# A minibinder against cytidine deaminase

The target was cytidine deaminase from Rhodococcus sp. KBW08.

Target sequence: MNEGTASAAPVAAGAPSSVLPPPNTGPLDAETIIATATAYLNPEKMGTRKSGQVAAAIVTDRGDLFGGVCIDVPCSMGYCAEAGAIGAMLVAKQSQIAQVVAVIVDESGIVSVLPPCGRCREFMYQVNDKNLAAQVFLGLDSVTTLDELLPARWN

Starting binder: MRLKEIWLIIIMRDKDDNLVLIITALMEDDNGNRWEYRILIVFDKDTGEILKLRARPIRQLPQ

Predicted complex (target, then binder):
Amino acid sequence: MNEGTASAAPVAAGAPSSVLPPPNTGPLDAETIIATATAYLNPEKMGTRKSGQVAAAIVTDRGDLFGGVCIDVPCSMGYCAEAGAIGAMLVAKQSQIAQVVAVIVDESGIVSVLPPCGRCREFMYQVNDKNLAAQVFLGLDSVTTLDELLPARWN
Amino acid sequence: MRLKEIWLIIIMRDKDDNLVLIITALMEDDNGNRWEYRILIVFDKDTGEILKLRARPIRQLPQ
């Protein structure tokens, strides 16, 4: 059973809690960035909204950490987990991604790394063209760059 | 180095479909310093044998 608790970055408190890496910790290894994204997972269904079965973690070029979860709602208004993390990063006045990972949890509690969809690949590039150099984690032993995932770009 | 708490257990499959546990734990050394550890355990999908076991400090915690 994955205990899946949120880390301390957005949470201060007290007793034994899940702990995300501190802000500005620099590059993370695969196990750590995957564990970080996993801590953001929050599968939830409320009426027509499904959310939190996919989560993403972004580490910026400054070493700062941002997270996001998927939002799945009707009328094509949903967002990938990466979009939420990007929004948080932009609020913090940062736009250059050094590392990104997304994870999905199934009904059995098994976590898998999920490659970014085509929309999210393009989204990261359109936010800052330096993001072509971002490390995109595909698994515990697999990392690539956004550039390799976007070989024939629109612009 | 003593295990004090387990903060997170992640269950995954690797590319060969082996079972992987990634564990975040609070450890304490003999001087009372507190450490966040990452523990990785990989079990063979067919035999259940441990293929890999690794524990690493992530950071020292304030105290």
């Amino acid at each position: 059973m994955n205990e899946g608790t949120a880390s301390a970055a957005p949470v201060a408190a007290g007793a034994p809690s899940s702990v995300l890496p501190p802000p500005n910790t620099g590059p993370l290894d695969a196990e750590t960035i995957i564990a970080t994204a996993t801590a953001y997972l929050n599968p939830e269904k409320m009426g027509t909204r499904k959310s939190g079965q996919v989560a993403a973690a972004i580490v910026t070029d400054r070493g700062d950490l941002f997270g996001g979860v998927c939002i799945d709602v009707p009328c094509s208004m949903g967002y990938c987990a990466e979009a939420g993390a990007i929004g948080a990063m932009l609020v913090a006045k940062q736009s250059q991604i050094a590392q990104v990972v997304a994870v999905i949890v199934d009904e059995s509690g098994i976590v898998s790394v999920l490659p970014p969809c085509g929309r999210c690949r393009e989204f990261m590039y359109q936010v800052n063209d330096k993001n072509l150099a971002a490390q995109v984690f595909l698994g515990l032993d697999s990392v690539t760059t956004l550039d390799e995932l976007l070989p024939a770009r629109w612009n | 180095m003593r295990l004090k708490e387990i903060w997170l257990i992640i269950i995954m499959r690797d590319k060969d479909d082996n079972l992987v546990l990634i564990i975040t734990a609070l450890m304490e050394d003999d001087n009372g310093n507190r450490w966040e550890y990452r523990i990785l355990i990989v079990f063979d999908k067919d035999t259940g044998e441990i293929l890999k076991l690794r524990a690493r400090p992530i950071r020292q915690l304030p105290q």

All structures here were computed rather than measured, so every effect on binding should be read as a prediction.

## Strand 1 and the target's helix face

The first mutant, E5L/I10G/I11V, was predicted to bind less tightly than the parent (the best design so far, here the starting binder). In the parent, I10 lay against target A35, T38 and V111, the backbone of I11 hydrogen-bonded to that of target V111, and E5 had no lasting contact. The mutant could not be placed reliably. Glycine removes a side chain and loosens a strand, which made I10G a plausible cause.

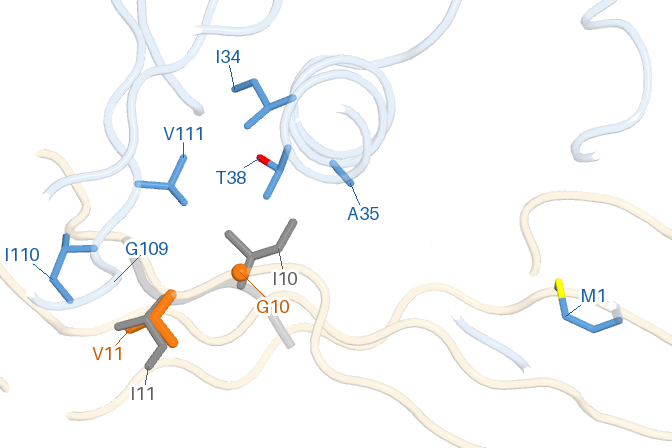
Edits I10G and I11V near target A35, T38 and V111, with old side chains gray, new ones orange and target residues blue. These views use one predicted model apiece and draw its polar contacts as dashes; some don't hold up in repeat predictions, and the text doesn't count them.

The predicted affinity of I9S/R38F came out behind the parent's. Position 9 made no stable contact either way. On strand 3, R38 had rested against target E31 and T32, whereas phenylalanine kept only E31. The binder shifted, and its R56 gained a hydrogen bond to target T32. Losing a positive charge beside an acidic residue may have hurt.

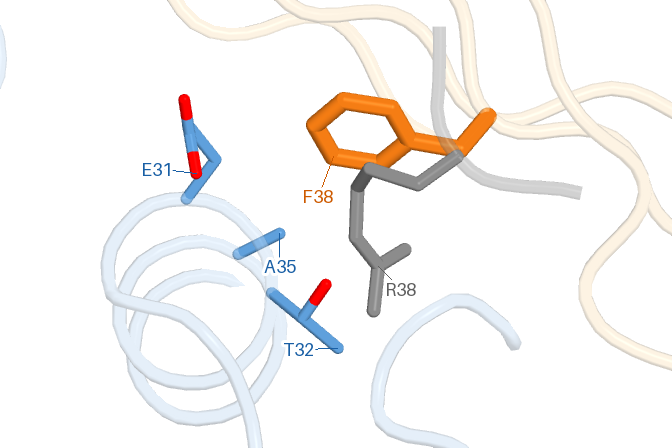
Edit R38F beside target E31, T32 and A35.

For I9T/M12S/L40K, modelled binding went sharply downward, and no dependable pose emerged. The parent's M12 had nestled against target I34 and V111, and L40 against target E31, while I9 made no lasting contact. Serine is small and polar, so it probably left that hydrophobic surface poorly covered, though the edits were not tested separately.

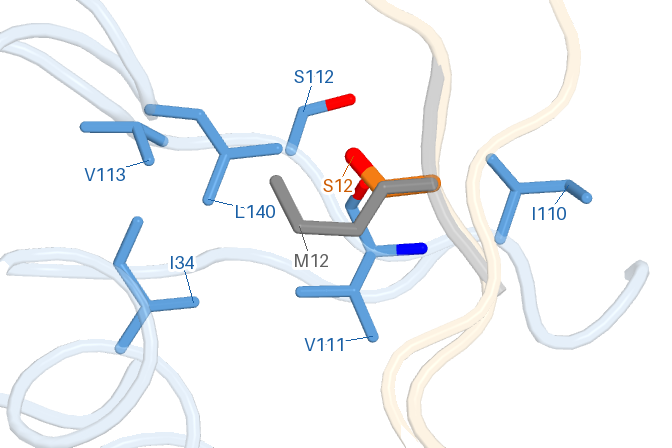
Edit M12S, laid onto the parent's pose, near target I34, V111 and L140.

Predicted engagement of the target by I10A/R54M was about unchanged, and the parent was kept. Alanine held target T38 but gave up A35 and V111. On strand 4, methionine only grazed target E31, where R54 had formed a salt bridge. The binder moved, and its I22 left target L140. The contacts did not explain why these losses cost so little.

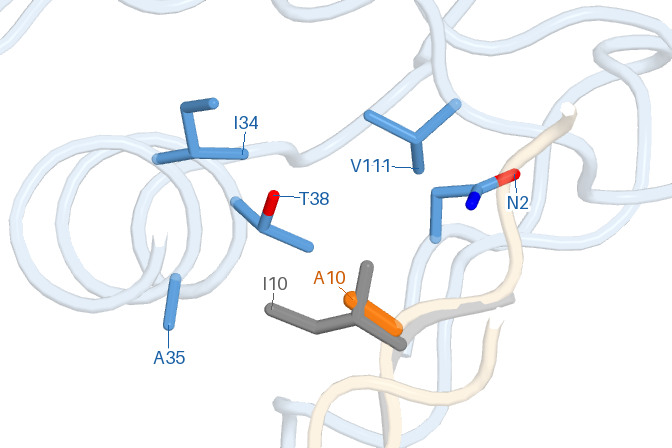
Edit I10A among target A35, T38 and V111.

I9F/R38F was predicted to bind less tightly than the parent. Position 9 again stayed off the target, and F38 again kept target E31 but lost T32. In the shifted pose, binder W7 reached target S17 and R56 hydrogen-bonded to T32, while I22 lost target L140. Two setbacks with very different residues at position 9 pointed to the shared edit, R38F.

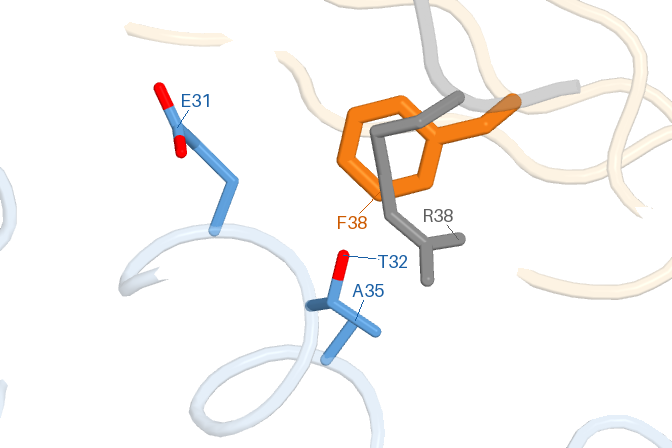
Edit R38F with target E31, T32 and A35.

## The patch around target I34 and V111

The computed affinity of I10Y/M12V fell short of the parent's, and its placement was uncertain. Both edits replaced side chains that met target V111. Tyrosine may have been too bulky beside target A35 and T38, and valine too short to cover I34 as methionine had.

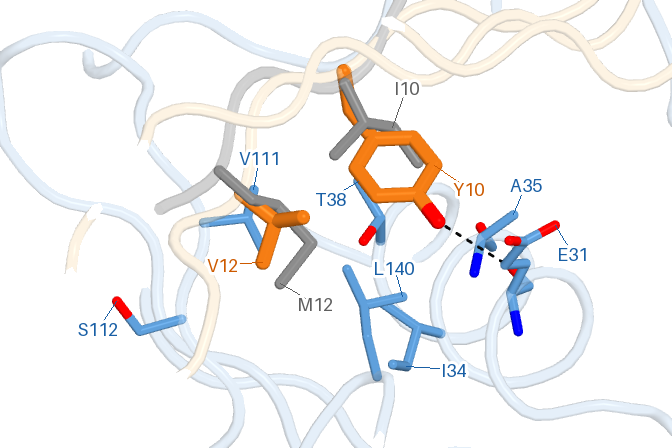
Edits I10Y and M12V near target I34, A35, T38 and V111.

With I11F/M12W, predicted binding dropped steeply. The model found no convincing arrangement, so neither the backbone bond from I11 to target V111 nor the fit of M12 against I34 and V111 could be confirmed. Both new residues were hydrophobic but carried rigid rings, suggesting that shape mattered here as well as hydrophobicity.

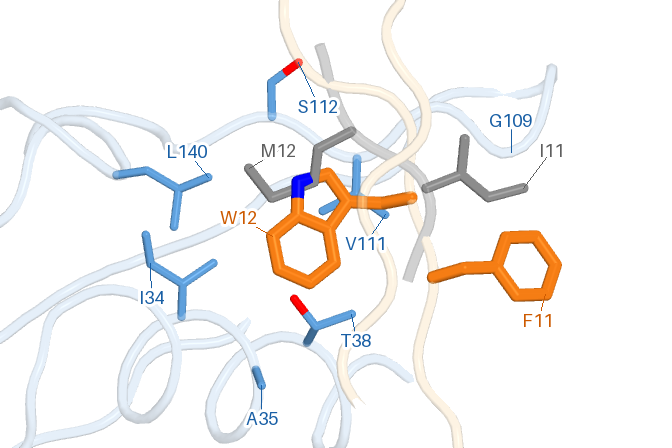
Edits I11F and M12W near target I34, G109 and V111.

## The acidic patch at target D29 and E31

Modelled engagement by L8F/R38Q/R54N waned. Phenylalanine only brushed target A35, as leucine had. Q38 kept target E31 but lost T32, and N54 lost the salt bridge to E31. As the pose shifted, binder R56 bonded to target T32 and I22 left L140. Since R54M had been tolerated alongside I10A, the lost bridge seemed an incomplete explanation, and suspicion again fell on losing R38.

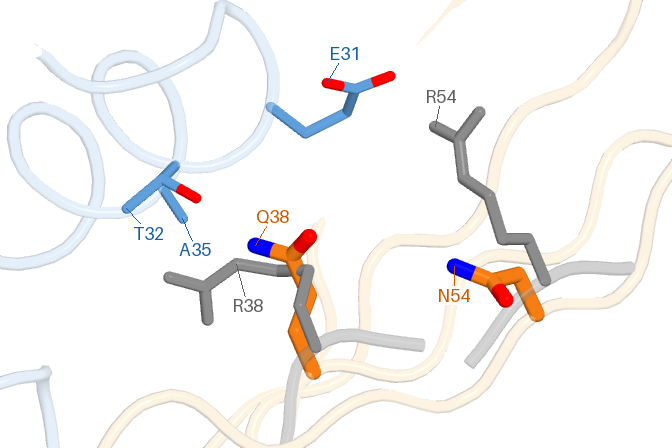
Edits R38Q and R54N beside target E31 and T32.

L8D/R13E/R38E was expected to bind more weakly than the parent, and it yielded no trustworthy pose. L8 had lightly touched target A35, and R13 had skimmed I110 and V111. All three edits introduced acids, and the one at position 38 replaced an arginine lying against target E31, so charge repulsion was a reasonable inference.

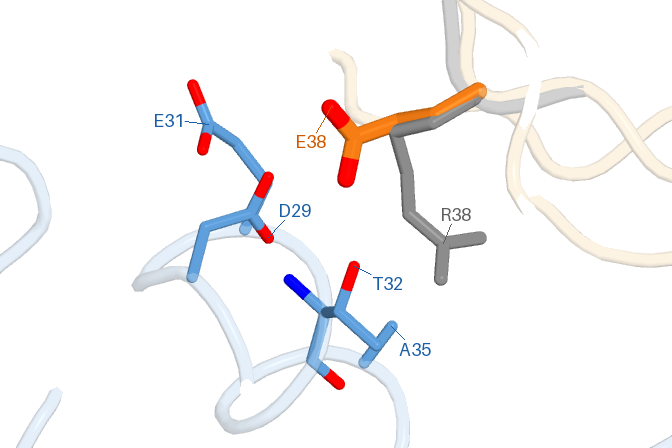
Edit R38E, laid onto the parent's pose, near target D29, E31 and T32.

## The target's strand from G109 to V113

The predicted affinity of I11M/I22V came out ahead, and this mutant became the parent. M11 kept the backbone hydrogen bond to target V111 and added contacts with G109 and I110. On strand 2, V22 still met target L140, although binder V20 lost it as the pose shifted. Methionine's long, unbranched side chain probably reached along the target strand better than isoleucine, but the gain belonged to the pair of edits.

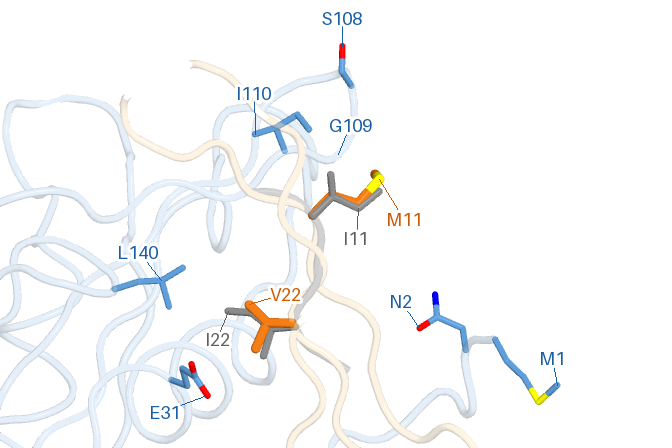
Edits I11M and I22V with target G109, I110 and L140.

For M12H/I58L/R59A, computed binding headed far downward, with no credible pose. In this parent, M12 touched target I34, V111 and L140, I58 grazed T32, and R59 lay against P22. Histidine put a polar ring at a hydrophobic site, which fitted the earlier trouble at position 12, though trimming R59 may have contributed.

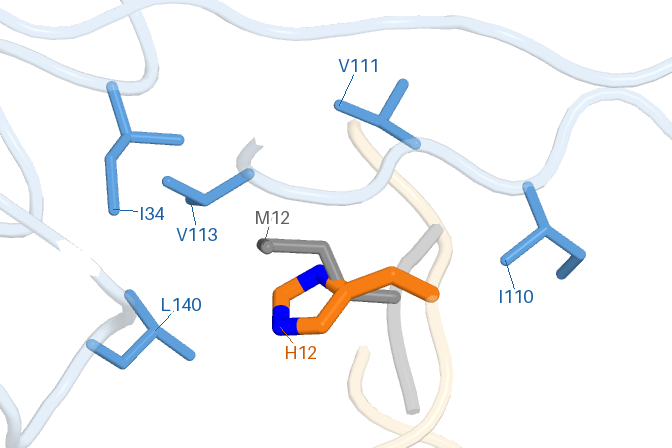
Edit M12H, laid onto the parent's pose, near target I34, V111 and L140.

## The target's N-terminal loop and neighbouring helix

Predicted engagement by R54Y/R59P weakened. Tyrosine replaced the salt bridge to target E31 with a hydrogen bond, and position 59 moved from target P22 to A6. In the altered pose, binder N33 met target P10, R34 formed a backbone bond with target V11, and V20 took over target L140 from V22. The new contacts lay near the target's probably flexible N-terminus and may have been worth little.

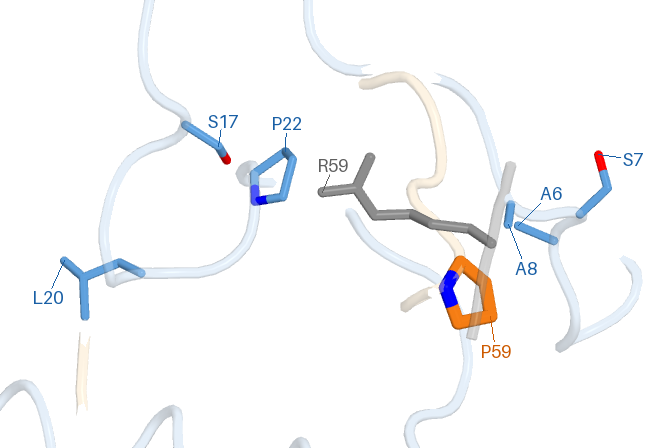
Edit R59P with target A6, L20 and P22.

L8Q/R13K was predicted to bind more tightly and was carried forward as the parent. L8 had lain against target V19 and A35. Glutamine contacted L20 and A35 and also hydrogen-bonded to the A35 backbone, something leucine's side chain cannot do. K13 settled against target I110, which arginine had only skimmed. Either edit could have supplied the gain.

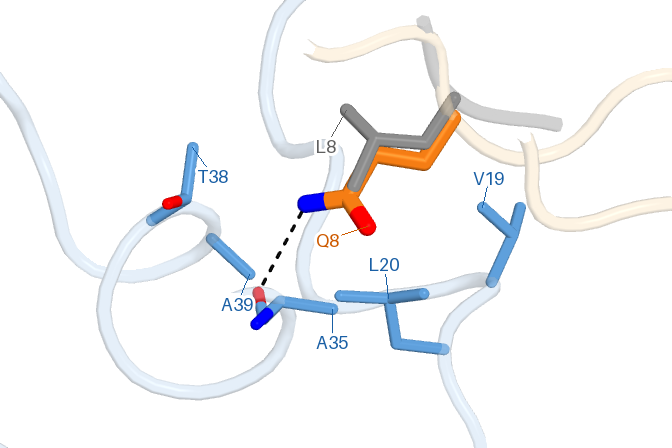
Edit L8Q among target V19, L20 and A35.

The modelled affinity of L26E/E36L/I58L surpassed the parent's, so it became the new parent. The edited residues did little directly: position 26 stayed off the target, position 36 traded a faint contact with target P21 for one with S18, and position 58 still grazed T32. Elsewhere, binder W7 gained target S18 and R59 hydrogen-bonded to the backbone of S18 and L20, while Q8 stopped leaning on A35. The benefit was perhaps indirect, through a better fit to this loop.

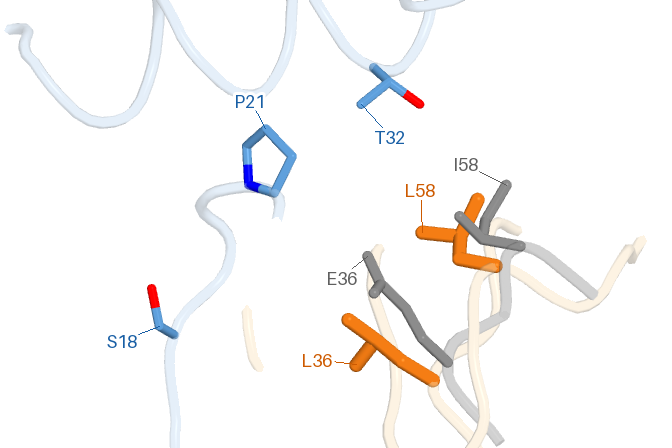
Edits E36L and I58L near target S18, P21 and T32.

## The middle of strand 1 and its neighbours

For I10Y/M12E/L40K, predicted binding fell a long way, and the binder could not be positioned with confidence. The parent's I10 and M12 had covered target I34, A35, T38, V111 and L140. Tyrosine may have crowded this surface, and glutamate would have brought a charge onto it. K40 might have complemented target E31, which L40 had touched, but no benefit was evident.

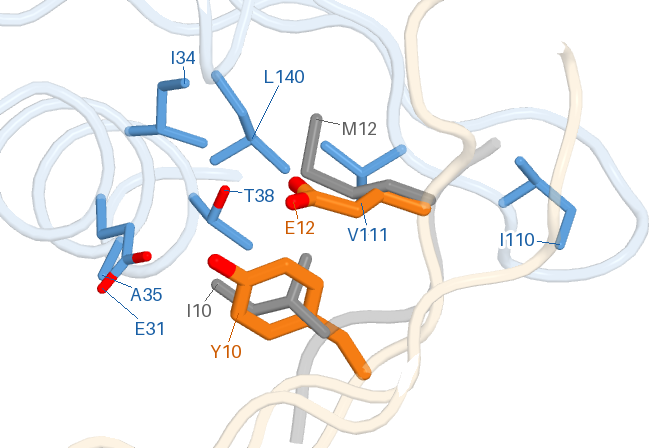
Edits I10Y and M12E, laid onto the parent's pose, near target I34, T38 and V111.

Computed engagement by M11P/V22I/L40Y declined. P11 kept target I110 and a backbone bond to V111, presumably through its carbonyl, but lost G109. I22 still met target L140, now joined by binder V20, and Y40 stayed against target E31. Proline's shorter reach and poor fit to a strand offered one explanation, although I22V had also been undone.

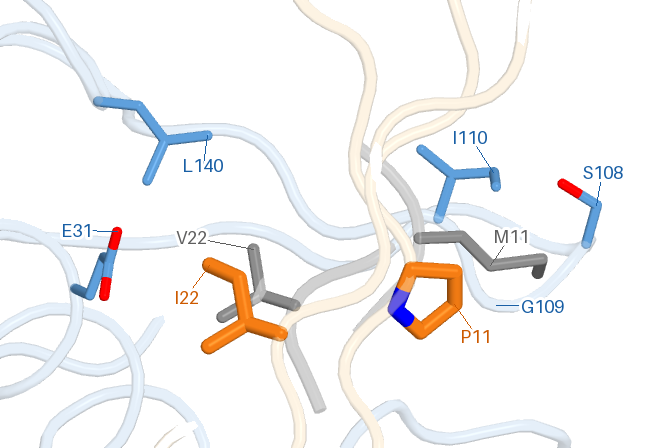
Edits M11P and V22I with target G109, I110 and L140.

M11V/M12K/L36F was expected to bind far less tightly than the parent, and its pose was unresolved. It removed both methionines, which together had contacted target I34, G109 to V111, and L140, whereas L36 had only brushed S18. Lysine resembles methionine in length, but its charge probably suited the hydrophobic patch poorly.

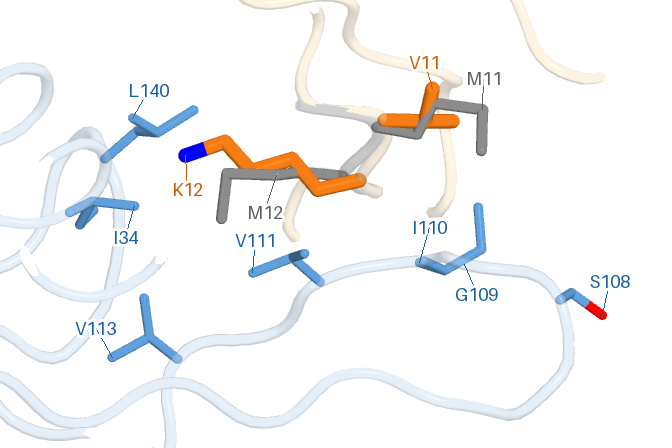
Edits M11V and M12K, laid onto the parent's pose, near target I34, I110 and V111.

## What this target wants from a binder

The best design was the last parent, carrying L8Q/I11M/R13K/I22V/L26E/E36L/I58L. It was predicted to bind far better than the starting binder, with a confidently modelled interface.

Final binder: MRLKEIWQIIMMKDKDDNLVLVITAEMEDDNGNRWLYRILIVFDKDTGEILKLRARPLRQLPQ

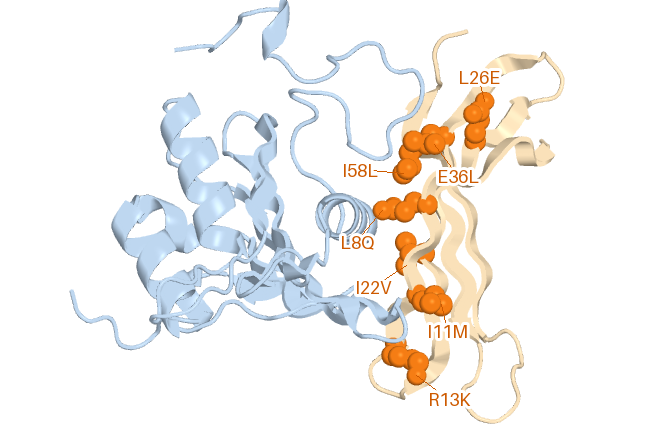
The final complex, with the target pale blue, the binder pale orange and side chains that differ from the start as orange spheres.

The predictions favored a binder whose first strand bonded to the backbone of target V111 and covered the surrounding hydrophobic surface with aliphatic side chains. Binder I10 met target A35, T38 and V111, M11 lay along G109 and I110, and M12 met I34, V111 and L140, supported by K13 on I110 and V22 on L140. Every mutant that replaced M12 lost a reliable pose, although each carried other edits too. Position 10 tolerated alanine in one pairing, while mutants with glycine or tyrosine there fared worse.

Around target D29, E31 and T32, the predictions favored positive charge. In the final design, R38 lay against E31 and hydrogen-bonded to T32, R54 and R56 formed salt bridges with the acids, and L40 rested on E31. Every mutant lacking R38 fell behind, whereas R54 appeared more replaceable. At the target's S17 to P22 loop, the favored design used the aromatic W7 for surface contact and R59 for backbone hydrogen bonds, with the polar Q8 linking V19 to the backbone of A35.

The models argued against shortened, charged or ring-bearing replacements for M12, proline at position 11, and acidic side chains facing target E31.